# Nanobody substitutions against a DUF4254 domain-containing protein

The target is a DUF4254 domain-containing protein from Gemmatimonadota.

Target sequence: MAETVGSLADKLSIVELKIYHMQEQADRADADAEFRARCLDRLSVLRAQRDDLAEELTTLLADVASGRVVPKVYRQFKMYNDPQYRAPS

Starting nanobody, numbered sequentially along the chain: QVQLQESGGGLVQPGGSLRLSCIASGRTSGLYAMGWFRQVPGKERTFVSGIGLASNSTYYVNSVKGRFTISRDRAKNTVYLQMNSLKPEDTAVYYCAASSFSERKTYWGQGTQVTVSS

The predicted pose of the binder on its target:
Amino acid sequence: MAETVGSLADKLSIVELKIYHMQEQADRADADAEFRARCLDRLSVLRAQRDDLAEELTTLLADVASGRVVPKVYRQFKMYNDPQYRAPS
Amino acid sequence: QVQLQESGGGLVQPGGSLRLSCIASGRTSGLYAMGWFRQVPGKERTFVSGIGLASNSTYYVNSVKGRFTISRDRAKNTVYLQMNSLKPEDTAVYYCAASSFSERKTYWGQGTQVTVSS
């Protein structure tokens, strides 16, 4: 399924929830070394997932902010006004 | 500064159903996710289900897919976990969780006991 800003944000949010929980488990004073090692391994995977999602979301936001998706109403403005409304700053 | 209150736990026979509720109160505008974890005494707390608050996307651990459904009533700041086809291995204390990116903190409820027994 194609991702939207909302769906990517939701995916990232759930991964962050899992990361916070797993970090709390790794930080427990009563955790033995084997348990802590398993937590750190799980955190490594979760953080990679978070970083990938954050990069994907950042790219999508940049595409939206740059206006690379433009509505097809441009024909009316171009025939009437040579410079676009946004040209002068 | 967010408070979570669970309800809906109880004793049920195998194959039965329960509906858990979690009401969020306080400064809830900064929350981006809510969900459910569960814990059996002597074991780690593990993820069950979550819902992202931007688009209400839902997520489940494999062992509950098809049996549990998470949902949200935005107007009431409430998240529900409908648990169907319950099995003895679903017996645990269920905790509501919520997270905020701006505070780097998870909020936890006090838990509600779910017991599935013959």

All structures and binding effects here are computed estimates that only experiments could confirm.

## 1. Phe101Arg

What happens when arginine replaces the binder's Phe101, in the CDR3 loop?

Result: The predicted effect is positive, and this variant becomes the parent sequence. Neither side chain holds a steady contact with the target, so the benefit may be indirect. New hydrogen bonds appear elsewhere, from binder Tyr32 to target Glu16 and from binder Arg45 to target His21.

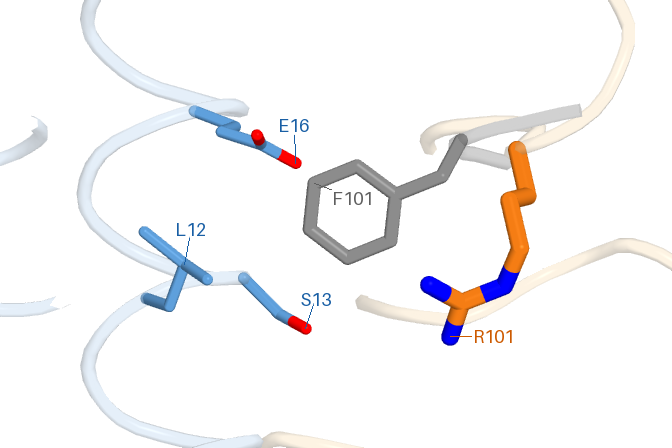
Phe101Arg, with the old side chain in gray, the new one in orange, and target Leu12, Ser13 and Glu16 in blue. Dashes in these pictures mark polar contacts in a single prediction; the description keeps to bonds found in a majority of the models.

## 2. Asn56Lys

How does lysine fare in place of Asn56, in the binder's CDR2?

Result: It is predicted to weaken binding greatly, so Asn56 stays. The asparagine's backbone hydrogen-bonds to target Asp10, whereas the variant cannot be placed reliably on the target. Asparagine readily adopts unusual turn conformations, so it may support a loop shape that lysine does not.

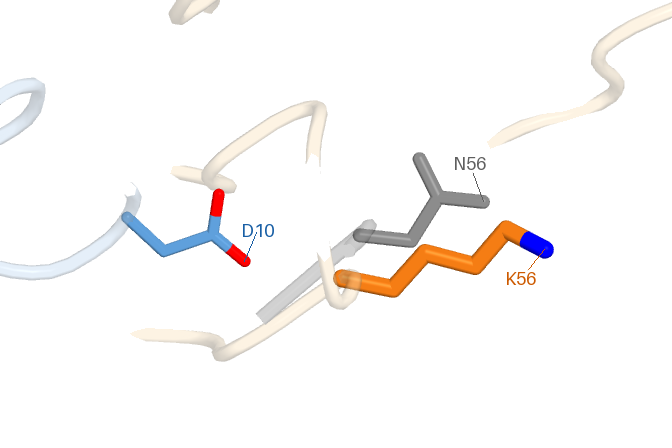
Asn56Lys beside target Asp10.

## 3. Gly52Ala

What does adding a methyl group to the binder's Gly52, in CDR2, do?

Result: The predicted effect is strongly negative, and glycine is retained. Gly52 only grazes target Asp10 and Ile14, yet alanine leaves no dependable model of the complex. The loop may need glycine's small size or its backbone freedom.

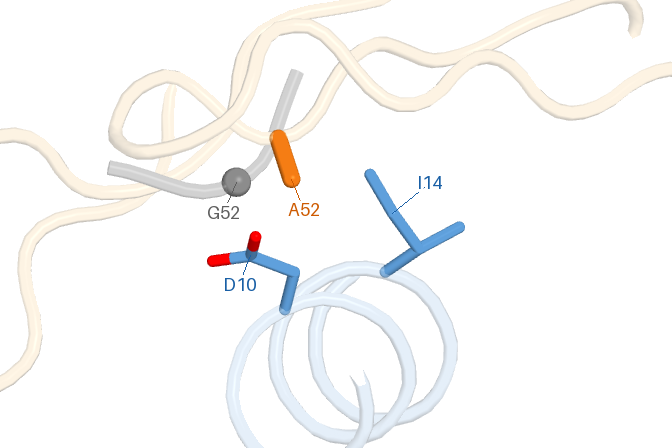
Gly52Ala with target Asp10 and Ile14.

## 4. Tyr59Arg

What if the binder's aromatic Tyr59, in CDR2, becomes a positively charged arginine?

Result: This substitution is predicted to weaken binding and is set aside. Tyrosine lies against target Asp10, Lys11 and Ile14 and hydrogen-bonds to the Lys11 backbone. Arginine keeps only the Ile14 contact and sits near target Lys18, which probably repels it. Elsewhere, binder Ser99 gains contact with target Tyr20, while binder Arg45 loses a hydrogen bond to target His21.

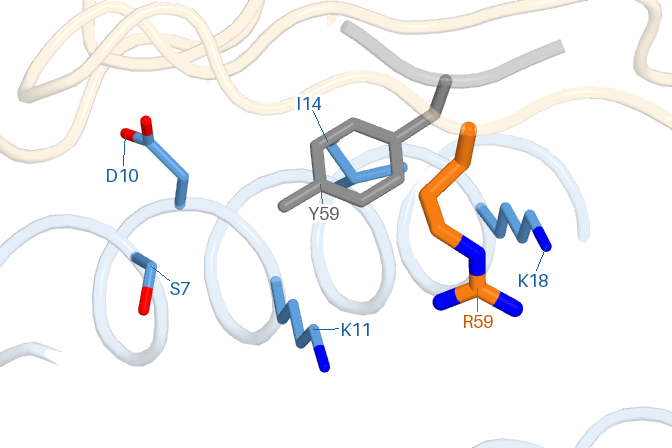
Tyr59Arg among target Asp10, Lys11, Ile14 and Lys18.

## 5. Thr106Ile

How does isoleucine compare with threonine at binder position 106, in CDR3?

Result: Isoleucine is predicted to strengthen binding and joins Arg101 in the parent sequence. Threonine only skims target Leu17, Tyr20 and Glu24, whereas isoleucine nestles against these and His21. The larger, nonpolar side chain probably covers this helix face better. Binder Ser99 also gains contact with target Tyr20, although binder Arg45 gives up a hydrogen bond to target His21.

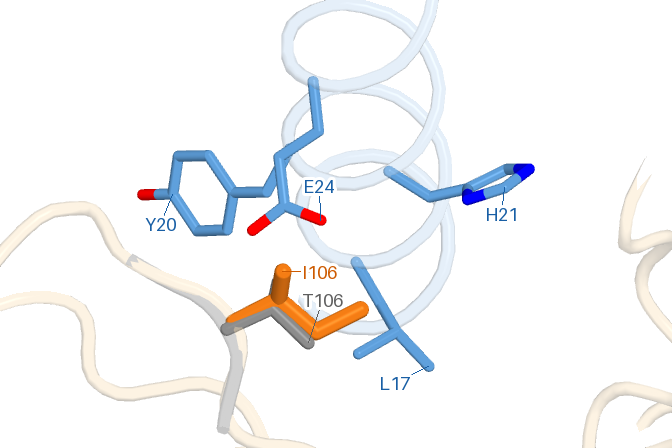
Thr106Ile facing target Leu17, Tyr20, His21 and Glu24.

## 6. Ser55Leu

Does it matter if the binder's small, polar Ser55, in CDR2, becomes leucine?

Result: The predicted effect is neutral, and serine stays. Both residues rest against target Gly6 and hydrogen-bond to target Asp10 through their backbone, so the serine hydroxyl appears dispensable.

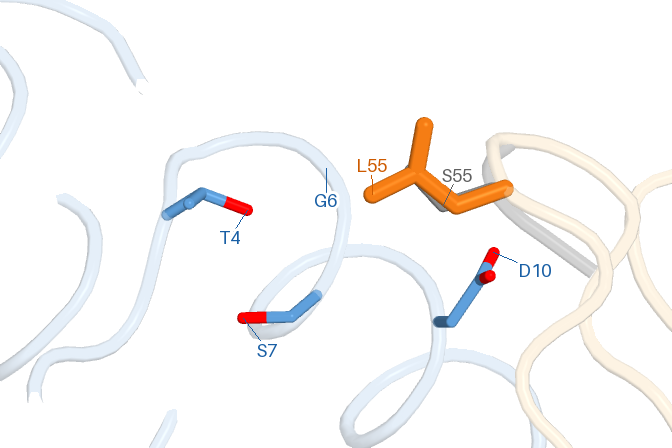
Ser55Leu near target Thr4, Gly6, Ser7 and Asp10.

## 7. Ser57Ile

What follows when the binder's Ser57, in the same loop, becomes isoleucine?

Result: Binding is predicted to weaken sharply, and the variant is dropped. Serine sits against target Asp10 and hydrogen-bonds to it through both backbone and side chain. Isoleucine keeps the packing and backbone bond and also reaches target Ser7, but it has no hydroxyl to offer. Binder Leu53 loses its backbone bond to Asp10 too, suggesting a wider disturbance of the loop.

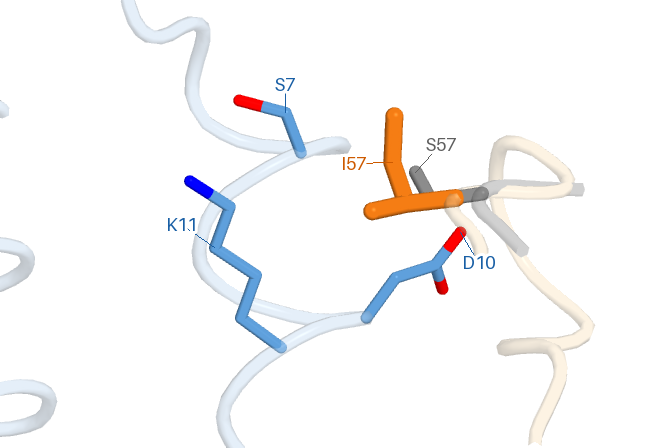
Ser57Ile with target Ser7, Asp10 and Lys11.

## 8. Tyr32Asp

What comes of exchanging the binder's Tyr32, in CDR1, for a short, acidic aspartate?

Result: The predicted effect is positive, so Asp32 enters the parent sequence. Tyrosine leans on target Ser13, which aspartate hardly reaches, so the local contact does not explain the gain. Binder Arg101, however, now settles against target Glu16. Removing the ring may let that arginine approach its oppositely charged partner more closely.

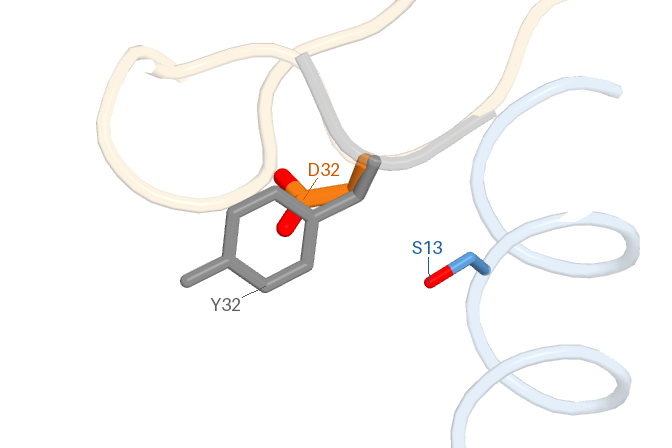
Tyr32Asp beside target Ser13.

## 9. Ser55Asp

How does the binder respond to a negative charge at CDR2 position 55?

Result: Predicted binding is essentially unchanged, and the substitution is not adopted. Aspartate preserves serine's contact with target Gly6 and its backbone bond to target Asp10. As with leucine, the new side chain finds no additional partner.

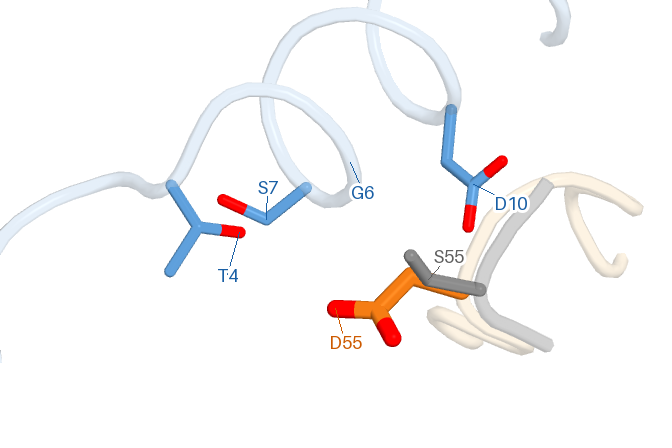
Ser55Asp near target Thr4, Gly6, Ser7 and Asp10.

## 10. Arg104Tyr

What if tyrosine takes the place of the binder's Arg104, in CDR3?

Result: A large negative effect is predicted, so arginine remains. Arg104 lies against target Tyr20, while the variant has no convincing bound arrangement. A long, flexible, positive side chain may suit that aromatic ring in a way that another rigid ring cannot.

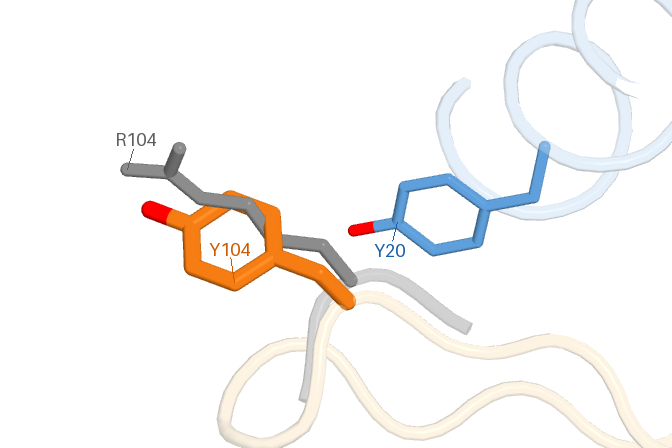
Arg104Tyr superimposed on the parent's pose, with target Tyr20.

## 11. Tyr59Glu

How does negatively charged glutamate fare at binder position 59, in CDR2?

Result: The predicted effect is about neutral, and tyrosine stays. Glutamate keeps the contact with target Ile14, loses those with Asp10 and Lys11, and forms a salt bridge with target Lys18. That pairing may offset the lost packing. Meanwhile, binder Ala33 gains contact with target Ile14, and binder Arg101 loses a salt bridge to target Glu16.

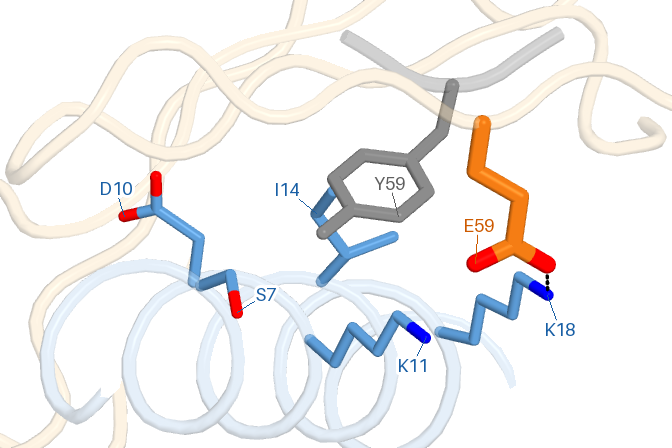
Tyr59Glu among target Asp10, Lys11, Ile14 and Lys18.

## 12. Ser57Arg

What does arginine do in place of the binder's Ser57, in CDR2?

Result: It is predicted to weaken binding severely and is discarded. Serine's hydrogen bonds to target Asp10 give way to a complex too uncertain to interpret. Although arginine could in principle pair with aspartate, this site seems to need a small hydrogen-bond donor.

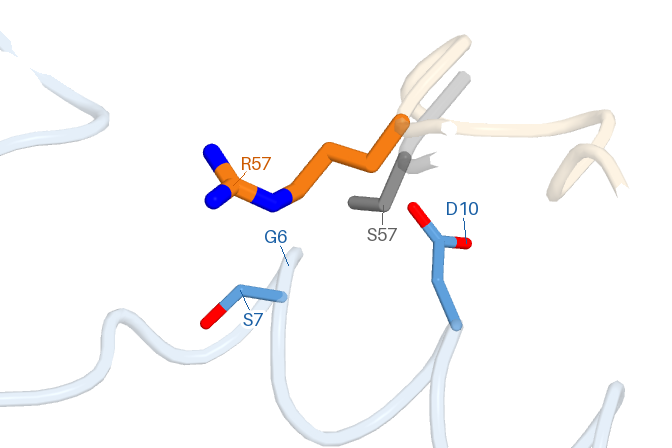
Ser57Arg with target Gly6, Ser7 and Asp10.

## 13. Tyr59Arg

How does Tyr59Arg behave now that the parent sequence also carries Ile106 and Asp32?

Result: The predicted effect is strongly negative this time, and tyrosine is kept. The parent's ring covers target Asp10, Lys11 and Ile14, but the variant finds no reliable position on the target. Repulsion from target Lys18 remains plausible, though the contacts cannot explain the larger penalty.

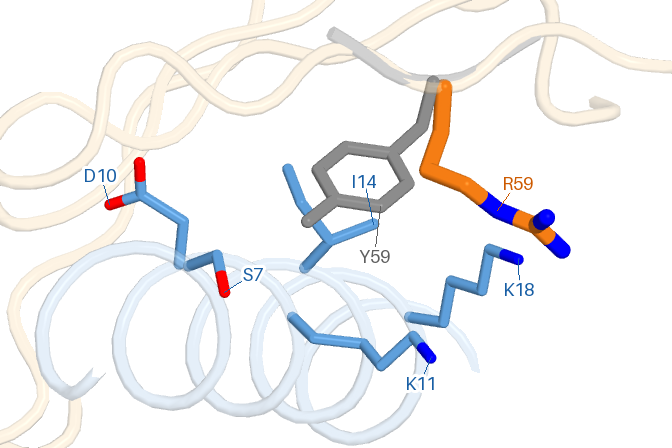
Tyr59Arg overlaid on the parent's pose, with target Asp10, Lys11, Ile14 and Lys18.

## 14. Tyr59Leu

What about nonpolar leucine at the same binder position?

Result: Leucine is predicted to weaken binding and is not carried forward. Of tyrosine's contacts it retains only target Ile14, which binder Ala33 now also touches. Unlike glutamate, it forms no salt bridge, which may leave the lost packing and hydrogen bond uncompensated.

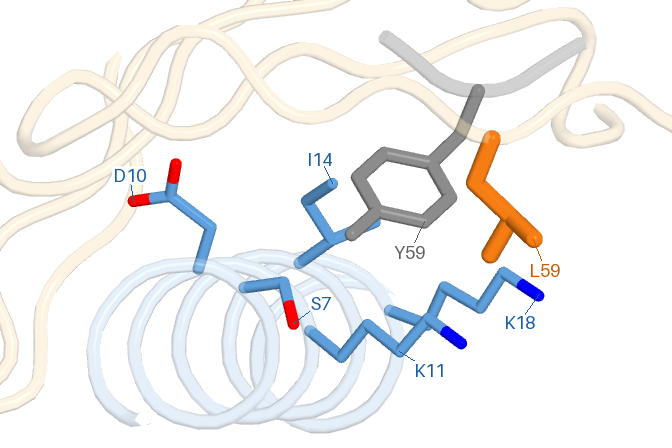
Tyr59Leu among target Asp10, Lys11, Ile14 and Lys18.

## 15. Ser55His

What happens when the binder's Ser55, in CDR2, becomes histidine?

Result: The predicted effect is negative, so serine remains. Histidine maintains the contact with target Gly6 and the backbone bond to target Asp10, but binder Leu53 loses its own backbone bond to Asp10. The ring may shift the loop in a way that leucine and aspartate do not.

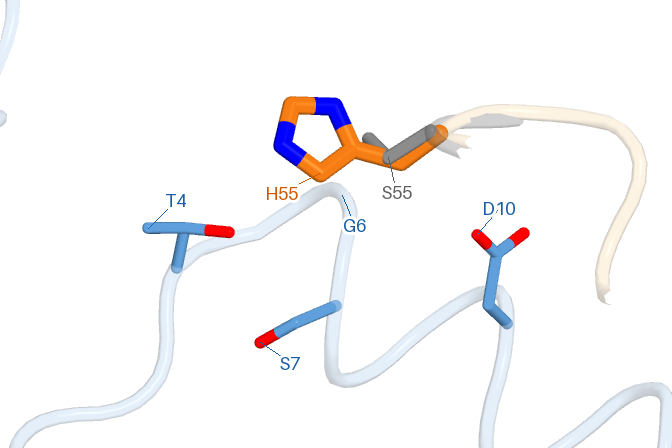
Ser55His near target Thr4, Gly6, Ser7 and Asp10.

## 16. Gly52Arg

How does a long, positive arginine fare at the binder's Gly52, in CDR2?

Result: Binding is predicted to weaken greatly, and glycine stays. In place of glycine's light touch on target Asp10 and Ile14, there is no trustworthy bound structure. As with alanine, crowding or backbone strain is a likely cause.

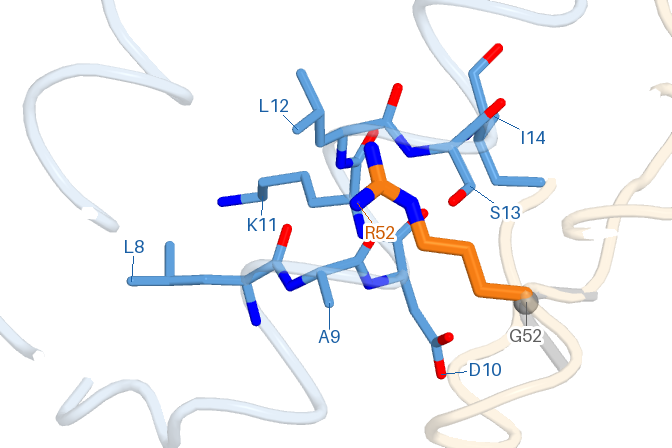
Gly52Arg superimposed on the parent's pose, with target residues Leu8 through Ile14.

## 17. Gly52Asn

What if the binder's Gly52 becomes asparagine, another residue common in turns?

Result: This variant has a strongly negative predicted effect and is dropped. Glycine fits beside target Asp10 and Ile14, whereas asparagine leaves the binder's placement uncertain. Asparagine can mimic some glycine conformations, so the outcome hints that space is the constraint.

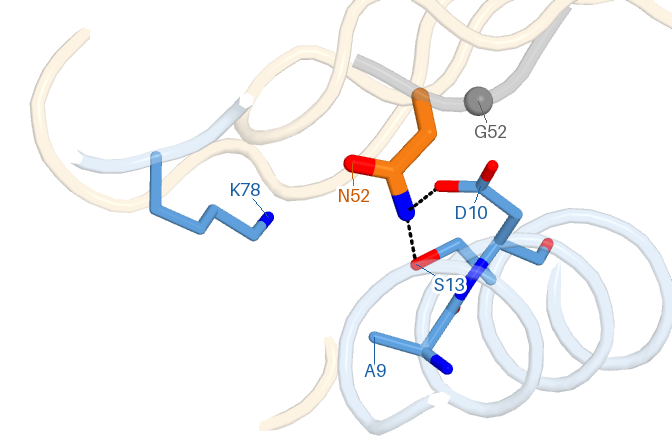
Gly52Asn with target Ala9, Asp10, Ser13 and Lys78.

## 18. Gly52Glu

What does an acidic glutamate do at binder position 52?

Result: It is predicted to weaken binding sharply, leaving the parent sequence unchanged. Glycine's faint contacts with target Asp10 and Ile14 again give way to an unreliable complex. Repulsion from Asp10 could contribute, but neutral and positive replacements also fare badly, which points to size or backbone shape.

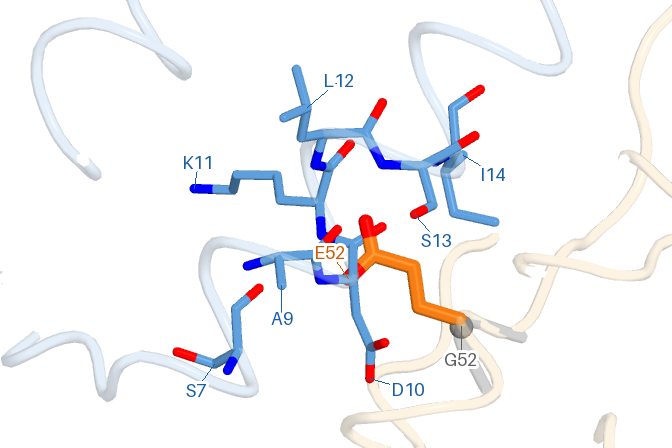
Gly52Glu overlaid on the parent's pose, with target residues including Asp10, Ser13 and Ile14.

## 19. Ile106Tyr

How does tyrosine compare with isoleucine at binder position 106, in CDR3?

Result: The predicted effect is large and negative, so isoleucine stays. Both residues contact target Leu17, Tyr20, His21 and Glu24, but their neighbors behave differently. Binder Ser99 and Arg104 lose their contacts with target Leu17 and Tyr20, respectively, and binder Arg101 loses its salt bridge to target Glu16. The bulkier ring probably displaces CDR3, outweighing a new contact between binder Asp32 and target Ser13.

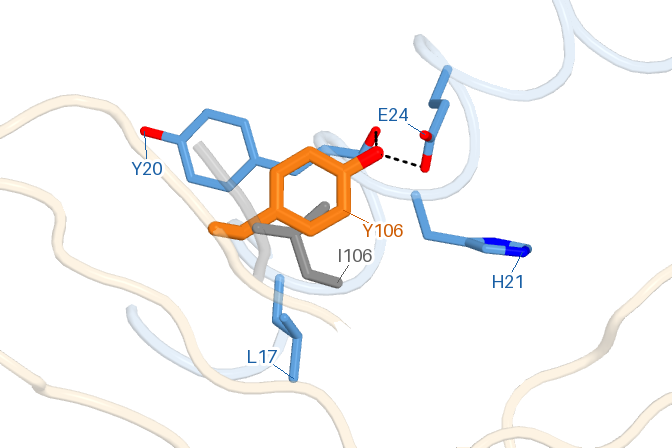
Ile106Tyr facing target Leu17, Tyr20, His21 and Glu24.

## What the predictions favor

The best variant combines Tyr32Asp, Phe101Arg and Thr106Ile. It is predicted to bind far more strongly than the starting nanobody, through a confidently modelled interface.

Final sequence: QVQLQESGGGLVQPGGSLRLSCIASGRTSGLDAMGWFRQVPGKERTFVSGIGLASNSTYYVNSVKGRFTISRDRAKNTVYLQMNSLKPEDTAVYYCAASSRSERKIYWGQGTQVTVSS

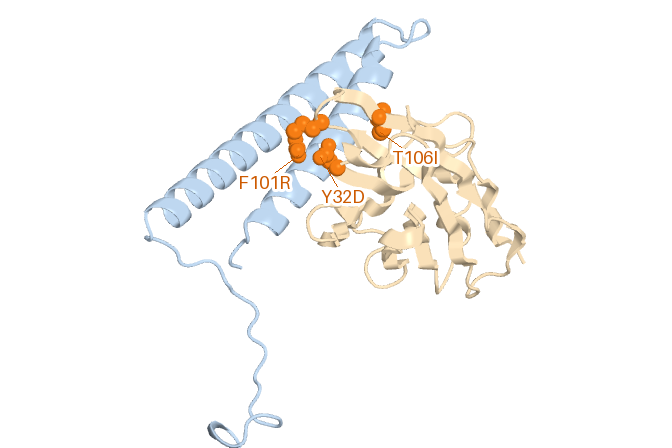
The final complex, with the target in pale blue, the binder in pale orange and the substituted side chains as orange spheres.

The predictions favor a CDR2 whose backbone, from Leu53 through Ser57, surrounds target Asp10 with hydrogen bonds. This loop does best with glycine at 52, asparagine at 56 and serine's small hydroxyl at 57. Binder position 55 is more tolerant, accepting serine, leucine or aspartate. At binder position 59, tyrosine supplies broad packing, and glutamate does about as well, apparently by pairing with target Lys18.

In CDR3, the predictions favor a medium-sized hydrophobic Ile106 against the target helix from Leu17 to Glu24, Arg104 against target Tyr20, and a positive Arg101 beside target Glu16, perhaps helped by a short Asp32 in CDR1. The binder's framework residues Phe37, Glu44, Arg45, Phe47 and Trp108 also contact the target, but no variant tests them.

The binder substitutions to avoid, by these estimates, are any added side chain at 52, histidine at 55, lysine at 56, bulky residues at 57, arginine or leucine at 59, and tyrosine at 104 or 106.